Tuning a minibinder against a Pseudomonas DUF2004 protein

The target is a DUF2004 domain-containing protein from Pseudomonas, possibly just one domain of it: MNHLEEEIDEAIKTLGIDSRKLEAEELTALITALTNTFFKSESNVLDPVELNETNTEHNPNFWKEIQQRIHKKDLTLLAFDSRYSAWEVENPQNLASILGETTGYPFWVTDSNLTLLVHMDDHDCVIWA

Its binding site combines acidic side chains with loops that offer backbone hydrogen-bond partners. The starting design is a helical minibinder of 73 residues: MSRARALDLLRRFFSYIAEEGLVYSELVRISKVLERAGLTVGELREVAREFLSEEETEEFIRKFREFLRRRNQ

This is the structural model for those sequences.
């Protein structure tokens, strides 16, 4: 049962944010592209241990700093709860709003050109790839 | 996060805990709900009582306070 996907869908609807949830084939393609771009090898799993080069920081406030830290538009939010789900989000302000209306969970953020990949884990560790 | 949404999310999490037991990710999720909605541990206890026995509620609160202590390093 994917309670996290439902929680995020509800937040997006409540906030009135224009967002598109990726279909299964698109999501698989995105994960493959991300692992080819940022990870040691192509995979269908986003494991932070497998990232090529990283900079890390402990930042419990990252979710509300998104608009100061990420300057790119056309972002994608990815989360995992028994399976991956992903949402296109137009801008960092909308992403911060979604994170502020949902609970704490590990997530990934990338951009449409795959120039950015950032992960926040369950220990408030922010990992920049 | 509005108070109404926060209470709804907390009730969902306690129903999961009552059925399946407490896992670490739920402590993280609950802690962020309290922070984002400005709820107190006392308010959290009151929601927990709706789903858990008095003994289970106090055990949850004890674990949650320890979790918070550990995150403050």
């Amino acid at each position: 049962m994917n309670h996290l996907e439902e929680e995020i869908d509800e937040a997006i609807k409540t906030l009135g944010i224009d967002s598109r949830k990726l279909e299964a084939e698109e999501l698989t393609a995105l994960i493959t592209a991300l692992t080819n771009t940022f990870f040691k090898s192509e995979s269908n799993v986003l494991d932070p241990v497998e990232l090529n080069e990283t900079n890390t920081e402990h930042n419990p406030n990252f979710w509300k700093e998104i608009q100061q830290r990420i300057h790119k538009k056309d972002l994608t939010l990815l989360a995992f709860d028994s399976r991956y789900s992903a949402w296109e989000v137009e801008n960092p302000q909308n992403l911060a709003s979604i994170l502020g209306e949902t609970t704490g969970y590990p997530f990934w953020v990338t951009d449409s050109n795959l120039t950015l990949l950032v992960h926040m884990d369950d220990h408030d560790c922010v990992i920049w790839a | 996060m509005s108070r109404a949404r926060a209470l709804d999310l907390l009730r969902r999490f306690f129903s999961y805990i009552a059925e399946e037991g407490l896992v670490y990710s739920e402590l993280v999720r609950i802690s962020k709900v309290l922070e984002r909605a400005g709820l107190t541990v006392g308010e959290l206890r009151e929601v927990a009582r709706e789903f858990l026995s008095e003994e289970e509620t106090e055990e949850f609160i004890r674990k949650f306070r320890e979790f918070l202590r550990r995150r403050n390093q």

On the target, Glu7, Glu10, Glu101, Asp122 and Asp124 supply the negative charge, while Trp63 and the stretch from Leu99 to Gly104 provide a surface to rest against. Every structure and binding outcome here is computed rather than measured. Each round mutates the best binder so far, called the incumbent.

1. Q: Binder Met1 rests against target Glu101 and Thr102, while Glu35 in helix 2 grazes target Asn61 and Trp63. Is a variant with Met1 to Tyr and Glu35 to Gln worth synthesizing for tighter binding? A: No, it is predicted to bind worse. No reliable bound arrangement emerges. A rigid ring may fit less well than methionine, but either mutation could be responsible.

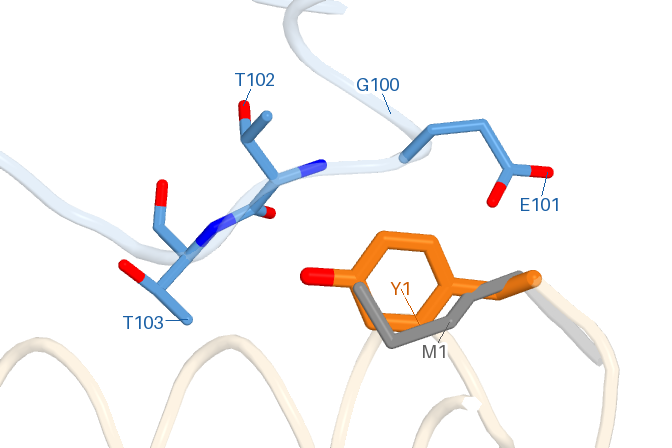
Met1 to Tyr is laid onto the earlier pose, with the old side chain gray, the new one orange and target Gly100 to Thr103 blue. Here and below, any dashes link polar atoms that lie close in one sampled model; only those that persist from model to model count as bonds in the text.

2. Q: Arg29 in binder helix 2 contacts target Leu4 and Thr103 and forms a salt bridge with target Glu7. Would Arg29 to Tyr, together with Met1 to Glu, hurt how this binder sticks? A: Yes, it is predicted to hurt badly. The binder cannot be placed with confidence. Removing a positive charge and adding a negative one probably suits this acidic site poorly.

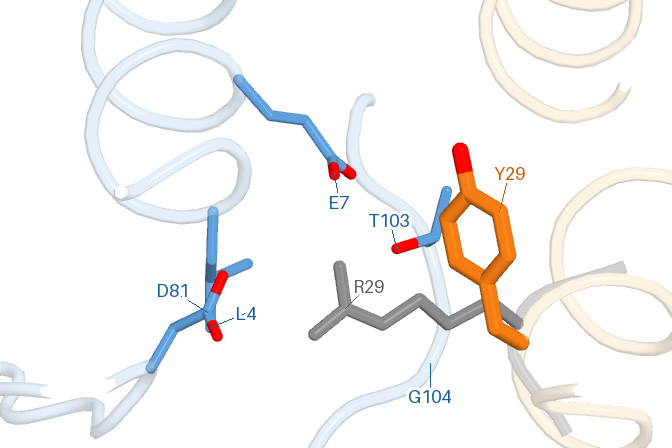
Arg29 to Tyr is overlaid on the earlier pose beside target Leu4, Glu7 and Thr103.

3. Q: Phe51 in binder helix 3 makes no lasting target contact. Is the Phe51 to Val variant predicted to bind more strongly? A: No, it appears comparable. Valine also stays off the interface, which may be why its smaller size matters little. The starting design remains the incumbent.

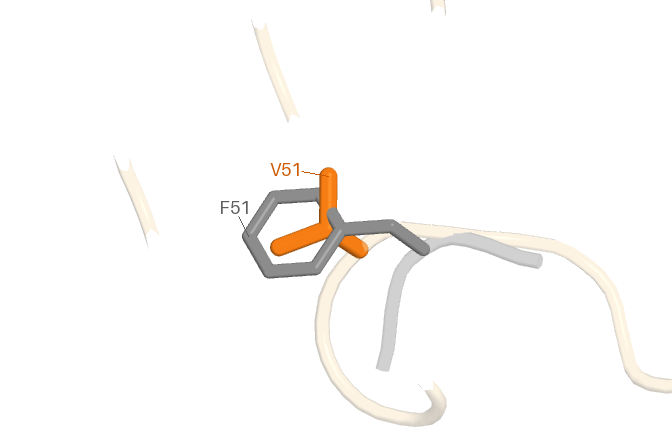
Phe51 to Val is shown, with no target residue close enough to draw.

4. Q: Neither Glu20 in binder helix 1 nor Leu44 in helix 3 steadily touches the target. Is Glu20 to Phe with Leu44 to Ala worth making? A: Yes, likely so, since predicted binding improves, and this becomes the incumbent. Neither new residue engages the target, and binder Tyr16 stops resting against target His3, so the contacts do not explain the gain.

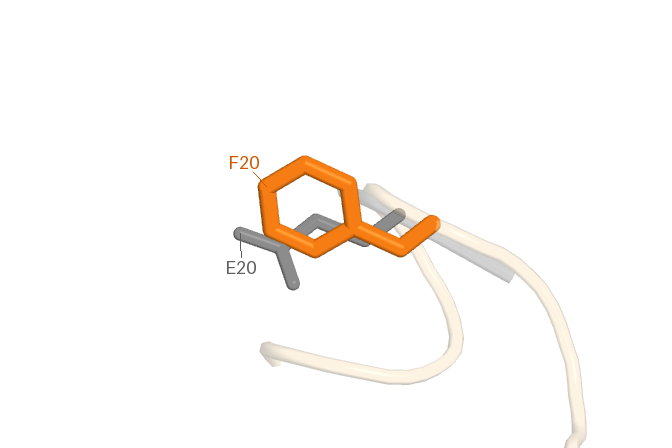
Glu20 to Phe appears with no target residue near enough to include.

5. Q: Arg36 in binder helix 2 lies against target Trp63 and Gly100 and hydrogen-bonds to the backbone of target Leu99, Thr102 and Thr103. Would Arg36 to Lys hurt binding? A: No, it is predicted to help greatly, and it is carried forward. Lysine keeps the same partners, although binder Arg5 loses some packing against target Glu101. The contacts alone do not explain the gain; perhaps a compact ammonium group fits among the backbone carbonyls better than arginine's broad, flat tip.

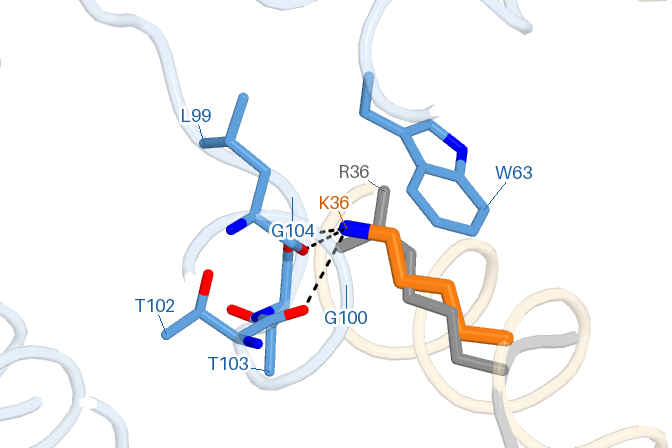
Arg36 to Lys is shown among target Trp63, Leu99, Gly100, Thr102 and Thr103.

6. Q: Tyr16 in binder helix 1 now only brushes target Asn2, and binder Glu35 skims target Pro60, Asn61, Trp63 and Lys64. Is Tyr16 to Met with Glu35 to Leu predicted to strengthen binding? A: No, the modelled binding is much weaker. There is no dependable complex to inspect. Leucine may forfeit a loose attraction to target Lys64, though the two mutations cannot be separated.

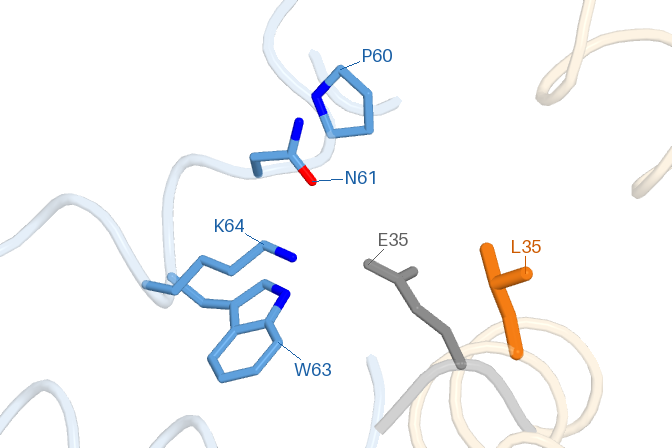
Glu35 to Leu is laid onto the earlier pose near target Pro60, Asn61, Trp63 and Lys64.

7. Q: Arg5 in binder helix 1 forms salt bridges with target Glu10 and Glu101 and hydrogen-bonds to the backbone of target Glu7 and Glu101. In helix 2, Val33 contacts target Thr103, and binder Glu35 sits at the rim. Is a variant with Arg5 to His, Val33 to Thr and Glu35 to Leu worth synthesizing? A: No, it is expected to bind far worse. His5 keeps only the backbone bond to target Glu101, Thr33 scarcely reaches target Thr103, and Leu35 has no steady partner. The binder shifts, and its Leu9 and Tyr24 lose packing. The missing salt bridges are a plausible contributor.

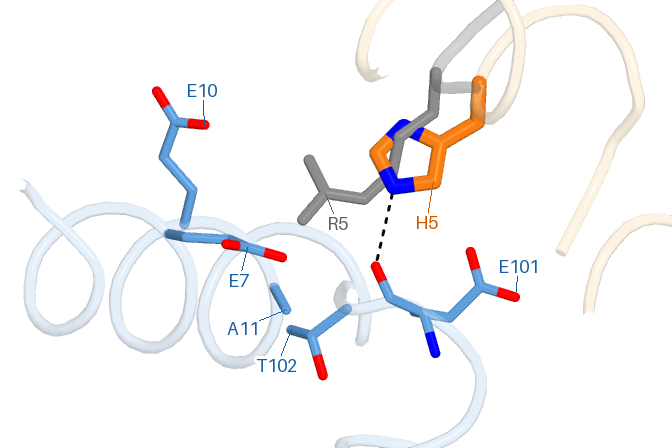
Arg5 to His is shown with target Glu7, Glu10 and Glu101.

8. Q: Binder Tyr16 grazes target Asn2, while binder Arg29 pairs with target Glu7 and leans on target Thr103. Would Tyr16 to Leu with Arg29 to Asn hurt binding? A: Yes, a large loss is predicted. The binder's placement becomes uncertain. Asparagine may lack the reach and charge that suit position 29, but, as in round 2, another mutation clouds the cause.

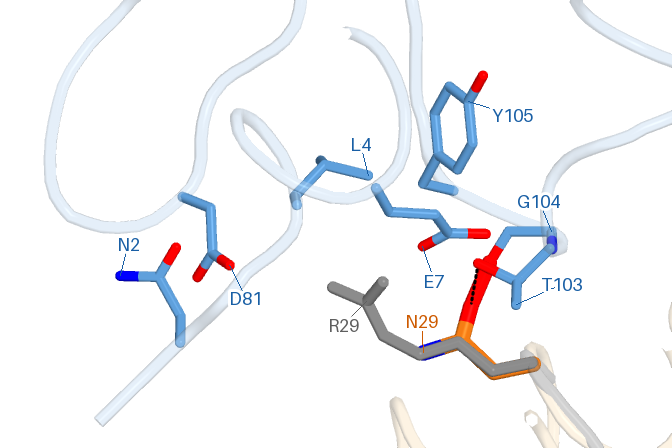
Arg29 to Asn appears beside target Leu4, Glu7, Asp81 and Thr103.

9. Q: Arg71 in binder helix 4 bonds to the backbone of target Asp122 and pairs with target Asp124. Binder Arg5 bridges target Glu10 and Glu101, while binder Phe20 has no steady partner. Are Arg5 to Ser, Phe20 to Glu and Arg71 to Lys together predicted to strengthen binding? A: No, computed binding is far weaker. Glu20 gains a hydrogen bond to target His3, but Ser5 merely brushes target Glu101 and Lys71 disengages. Binder Leu9 and Tyr24 also lose contacts. Giving up both arginine anchors probably outweighs the new bond.

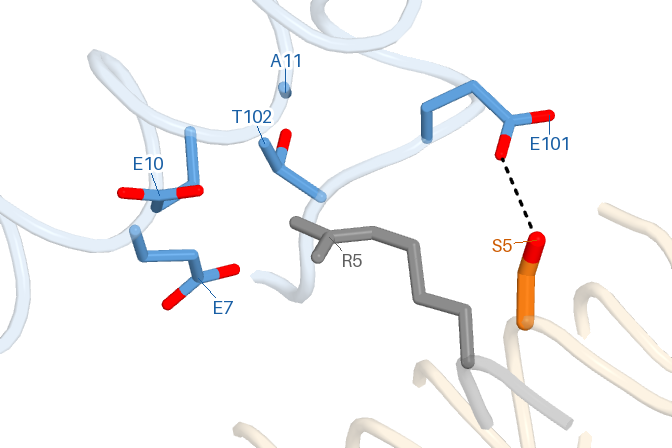
Arg5 to Ser is drawn near target Glu7, Glu10 and Glu101.

10. Q: Binder Tyr16 lightly touches target Asn2; in helix 2, Ser25 skims target Asp122 and Glu26 has no lasting contact. Is Tyr16 to Gln with Ser25 to Glu and Glu26 to Pro worth making? A: No, it is predicted to bind worse. Gln16 grazes target His3, the other new residues find no partner, and binder Tyr24 and Val28 lose packing against target Asp122 and Gly104, respectively. Proline may distort the helix, or the acidic target loop may repel Glu25.

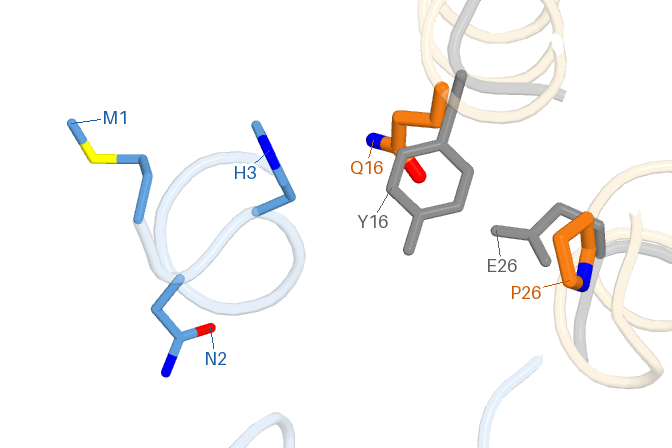
Tyr16 to Gln and Glu26 to Pro are shown with target Met1, Asn2 and His3.

11. Q: Ser15 in binder helix 1 has no steady contact with the target. Would Ser15 to Ala hurt binding? A: No, no real effect is predicted, and the incumbent stays. Alanine suits helices but makes no lasting contact either, so the interface probably changes little.

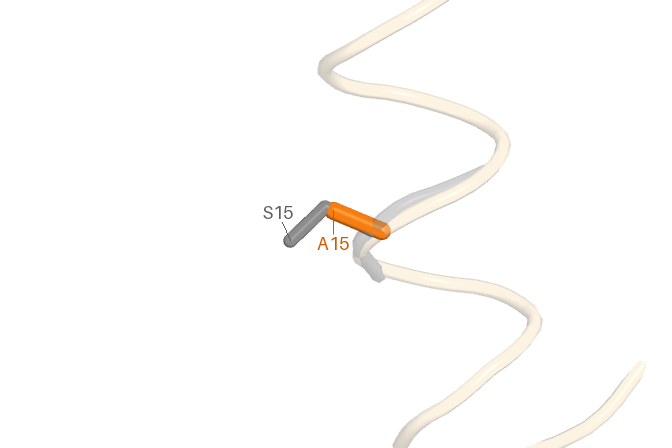
Ser15 to Ala is shown, with no target residue within drawing range.

12. Q: Binder Met1 still lies against target Glu101 and Thr102. Is the Met1 to Arg variant predicted to bind more strongly? A: No, it is expected to bind much more weakly. No trustworthy pose emerges, despite the apparent charge match. Since the tyrosine and glutamate variants also lose ground, this spot may prefer a flexible, nonpolar side chain.

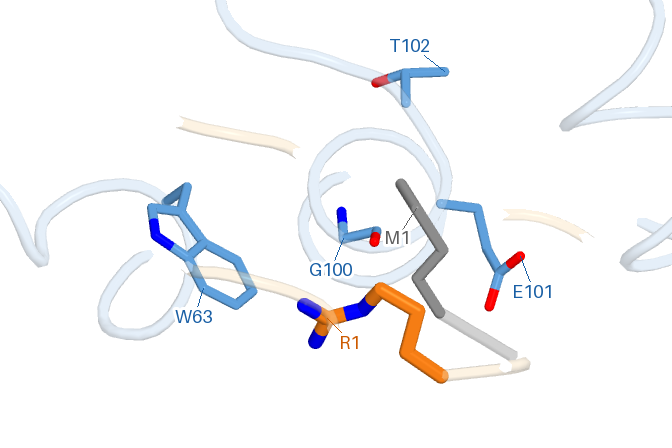
Met1 to Arg appears with target Trp63, Gly100, Glu101 and Thr102.

13. Q: Binder Glu35 skims the target around Asn61 and Lys64, while binder Lys36 bonds to the backbone of target Leu99, Thr102 and Thr103. Is Glu35 to Arg with Lys36 to Arg worth synthesizing? A: No, predicted binding is far worse. Arg35 finds no steady partner. Arg36 still meets target Trp63 but now bonds to target Thr103 and the backbone of Leu99 and Gly100, while binder Met1 and Arg5 lose contacts. Round 5 suggests that restoring Arg36 accounts for at least part of the loss.

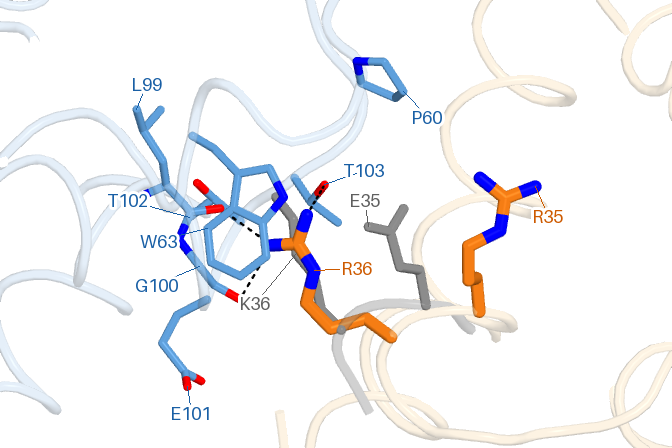
Lys36 to Arg and Glu35 to Arg are shown with target Pro60, Trp63 and Leu99 to Thr103.

14. Q: Lys32 in binder helix 2 bonds to the backbone of target Pro60, lies against target Gly104 and forms a salt bridge with target Asp124. Would Lys32 to Ile hurt binding? A: Yes, it is predicted to hurt severely. Isoleucine touches target Thr103 and Gly104 but makes neither polar interaction. Binder Arg29 also loses its bridge to target Glu7, and binder Lys36 its bond to target Thr103. Nonpolar packing seemingly cannot replace lysine's charged tip.

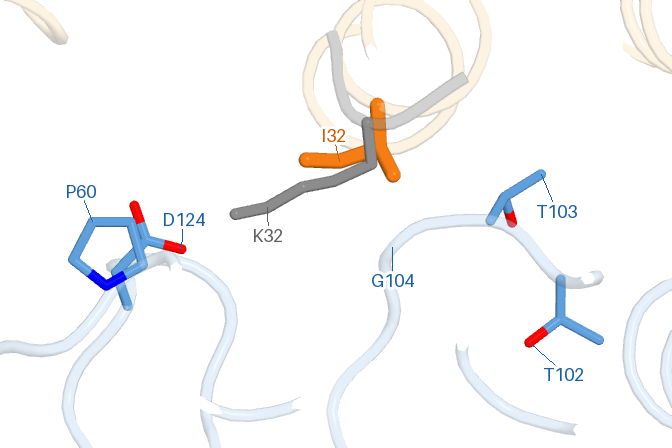
Lys32 to Ile is drawn among target Pro60, Thr103, Gly104 and Asp124.

15. Q: Phe13 in binder helix 1 rests on target Thr103, binder Glu35 is at the rim, and binder Arg71 holds target Asp122 and Asp124. Are Phe13 to Tyr, Glu35 to Asp and Arg71 to His together predicted to strengthen binding? A: No, modelled binding is weaker. Tyr13 keeps the packing and adds a hydrogen bond to target Glu7, which loses its bridge to binder Arg29. Asp35 has no steady contact, and His71 only brushes target His123. Losing Arg71 is a plausible cause, echoing round 9.

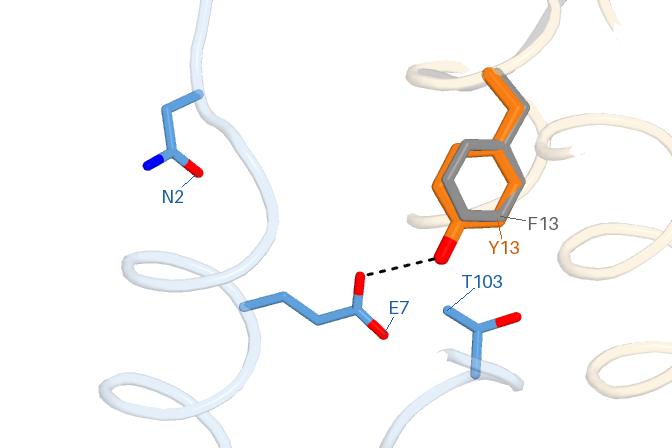
Phe13 to Tyr is shown with target Asn2, Glu7 and Thr103.

16. Q: Along binder helix 1, Phe13 contacts target Thr103, Tyr16 grazes target Asn2, and Phe20 has no steady partner. Is a variant with Phe13 to Gln, Tyr16 to Glu and Phe20 to Glu worth synthesizing? A: Yes, likely so: it is predicted to bind better and becomes the incumbent. Gln13 lightly touches target Glu7 and Thr103, and Glu16 skims target His3. Binder Leu9 gains packing against target Thr102, perhaps because the helix settles differently without the rings. Yet binder Arg5 and Arg29 lose their bridges to target Glu101 and Glu7, respectively, and binder Asp8 approaches the like-charged target Glu10, so the contacts explain the gain poorly.

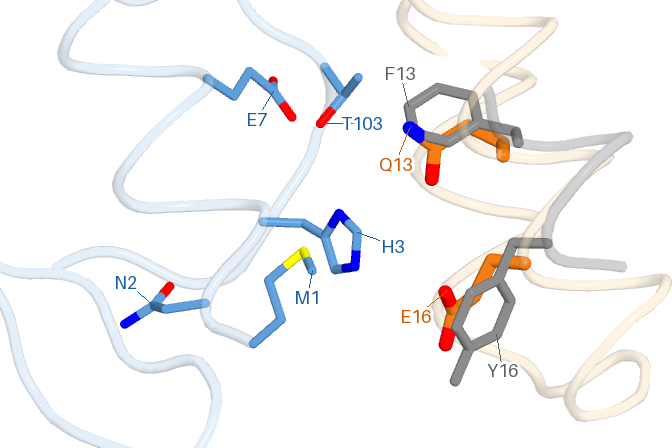
Phe13 to Gln and Tyr16 to Glu appear with target Asn2, His3, Glu7 and Thr103.

The best design overall comes from round 16 and is predicted to bind far better than the start, with a confidently modelled interface. It carries Phe13 to Gln, Tyr16 to Glu, Arg36 to Lys and Leu44 to Ala, with position 20 back at glutamate: MSRARALDLLRRQFSEIAEEGLVYSELVRISKVLEKAGLTVGEAREVAREFLSEEETEEFIRKFREFLRRRNQ

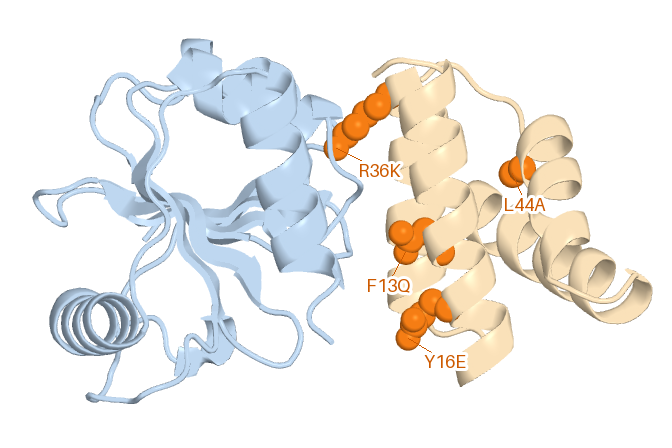
The final complex shows the target in pale blue, the binder in pale orange and the side chains that differ from the start as orange spheres.

Against this target, the predictions favor precisely placed positive side chains. The clearest cases are binder Lys36, which bonds to the target backbone beside Trp63 and outperforms arginine, and binder Lys32, which reaches target Pro60 and Asp124. Arginine appears preferable at binder positions 5, 29 and 71, though each is changed only alongside other mutations. Binder Arg12 pairs with target Glu10 but is untested.

Around these charges, the favored design uses nonpolar Met1, Leu9 and Val33 against the target stretch from Glu101 to Thr103, and Tyr24 and Val28 against the target loop at Asp122. Binder positions 13, 16 and 20 need no aromatic rings and accept polar residues together. The predictions argue against shortening the basic anchors or replacing binder Met1 with arginine merely because an acid lies nearby, and more tentatively against changing binder Glu35 or putting proline in helix 2.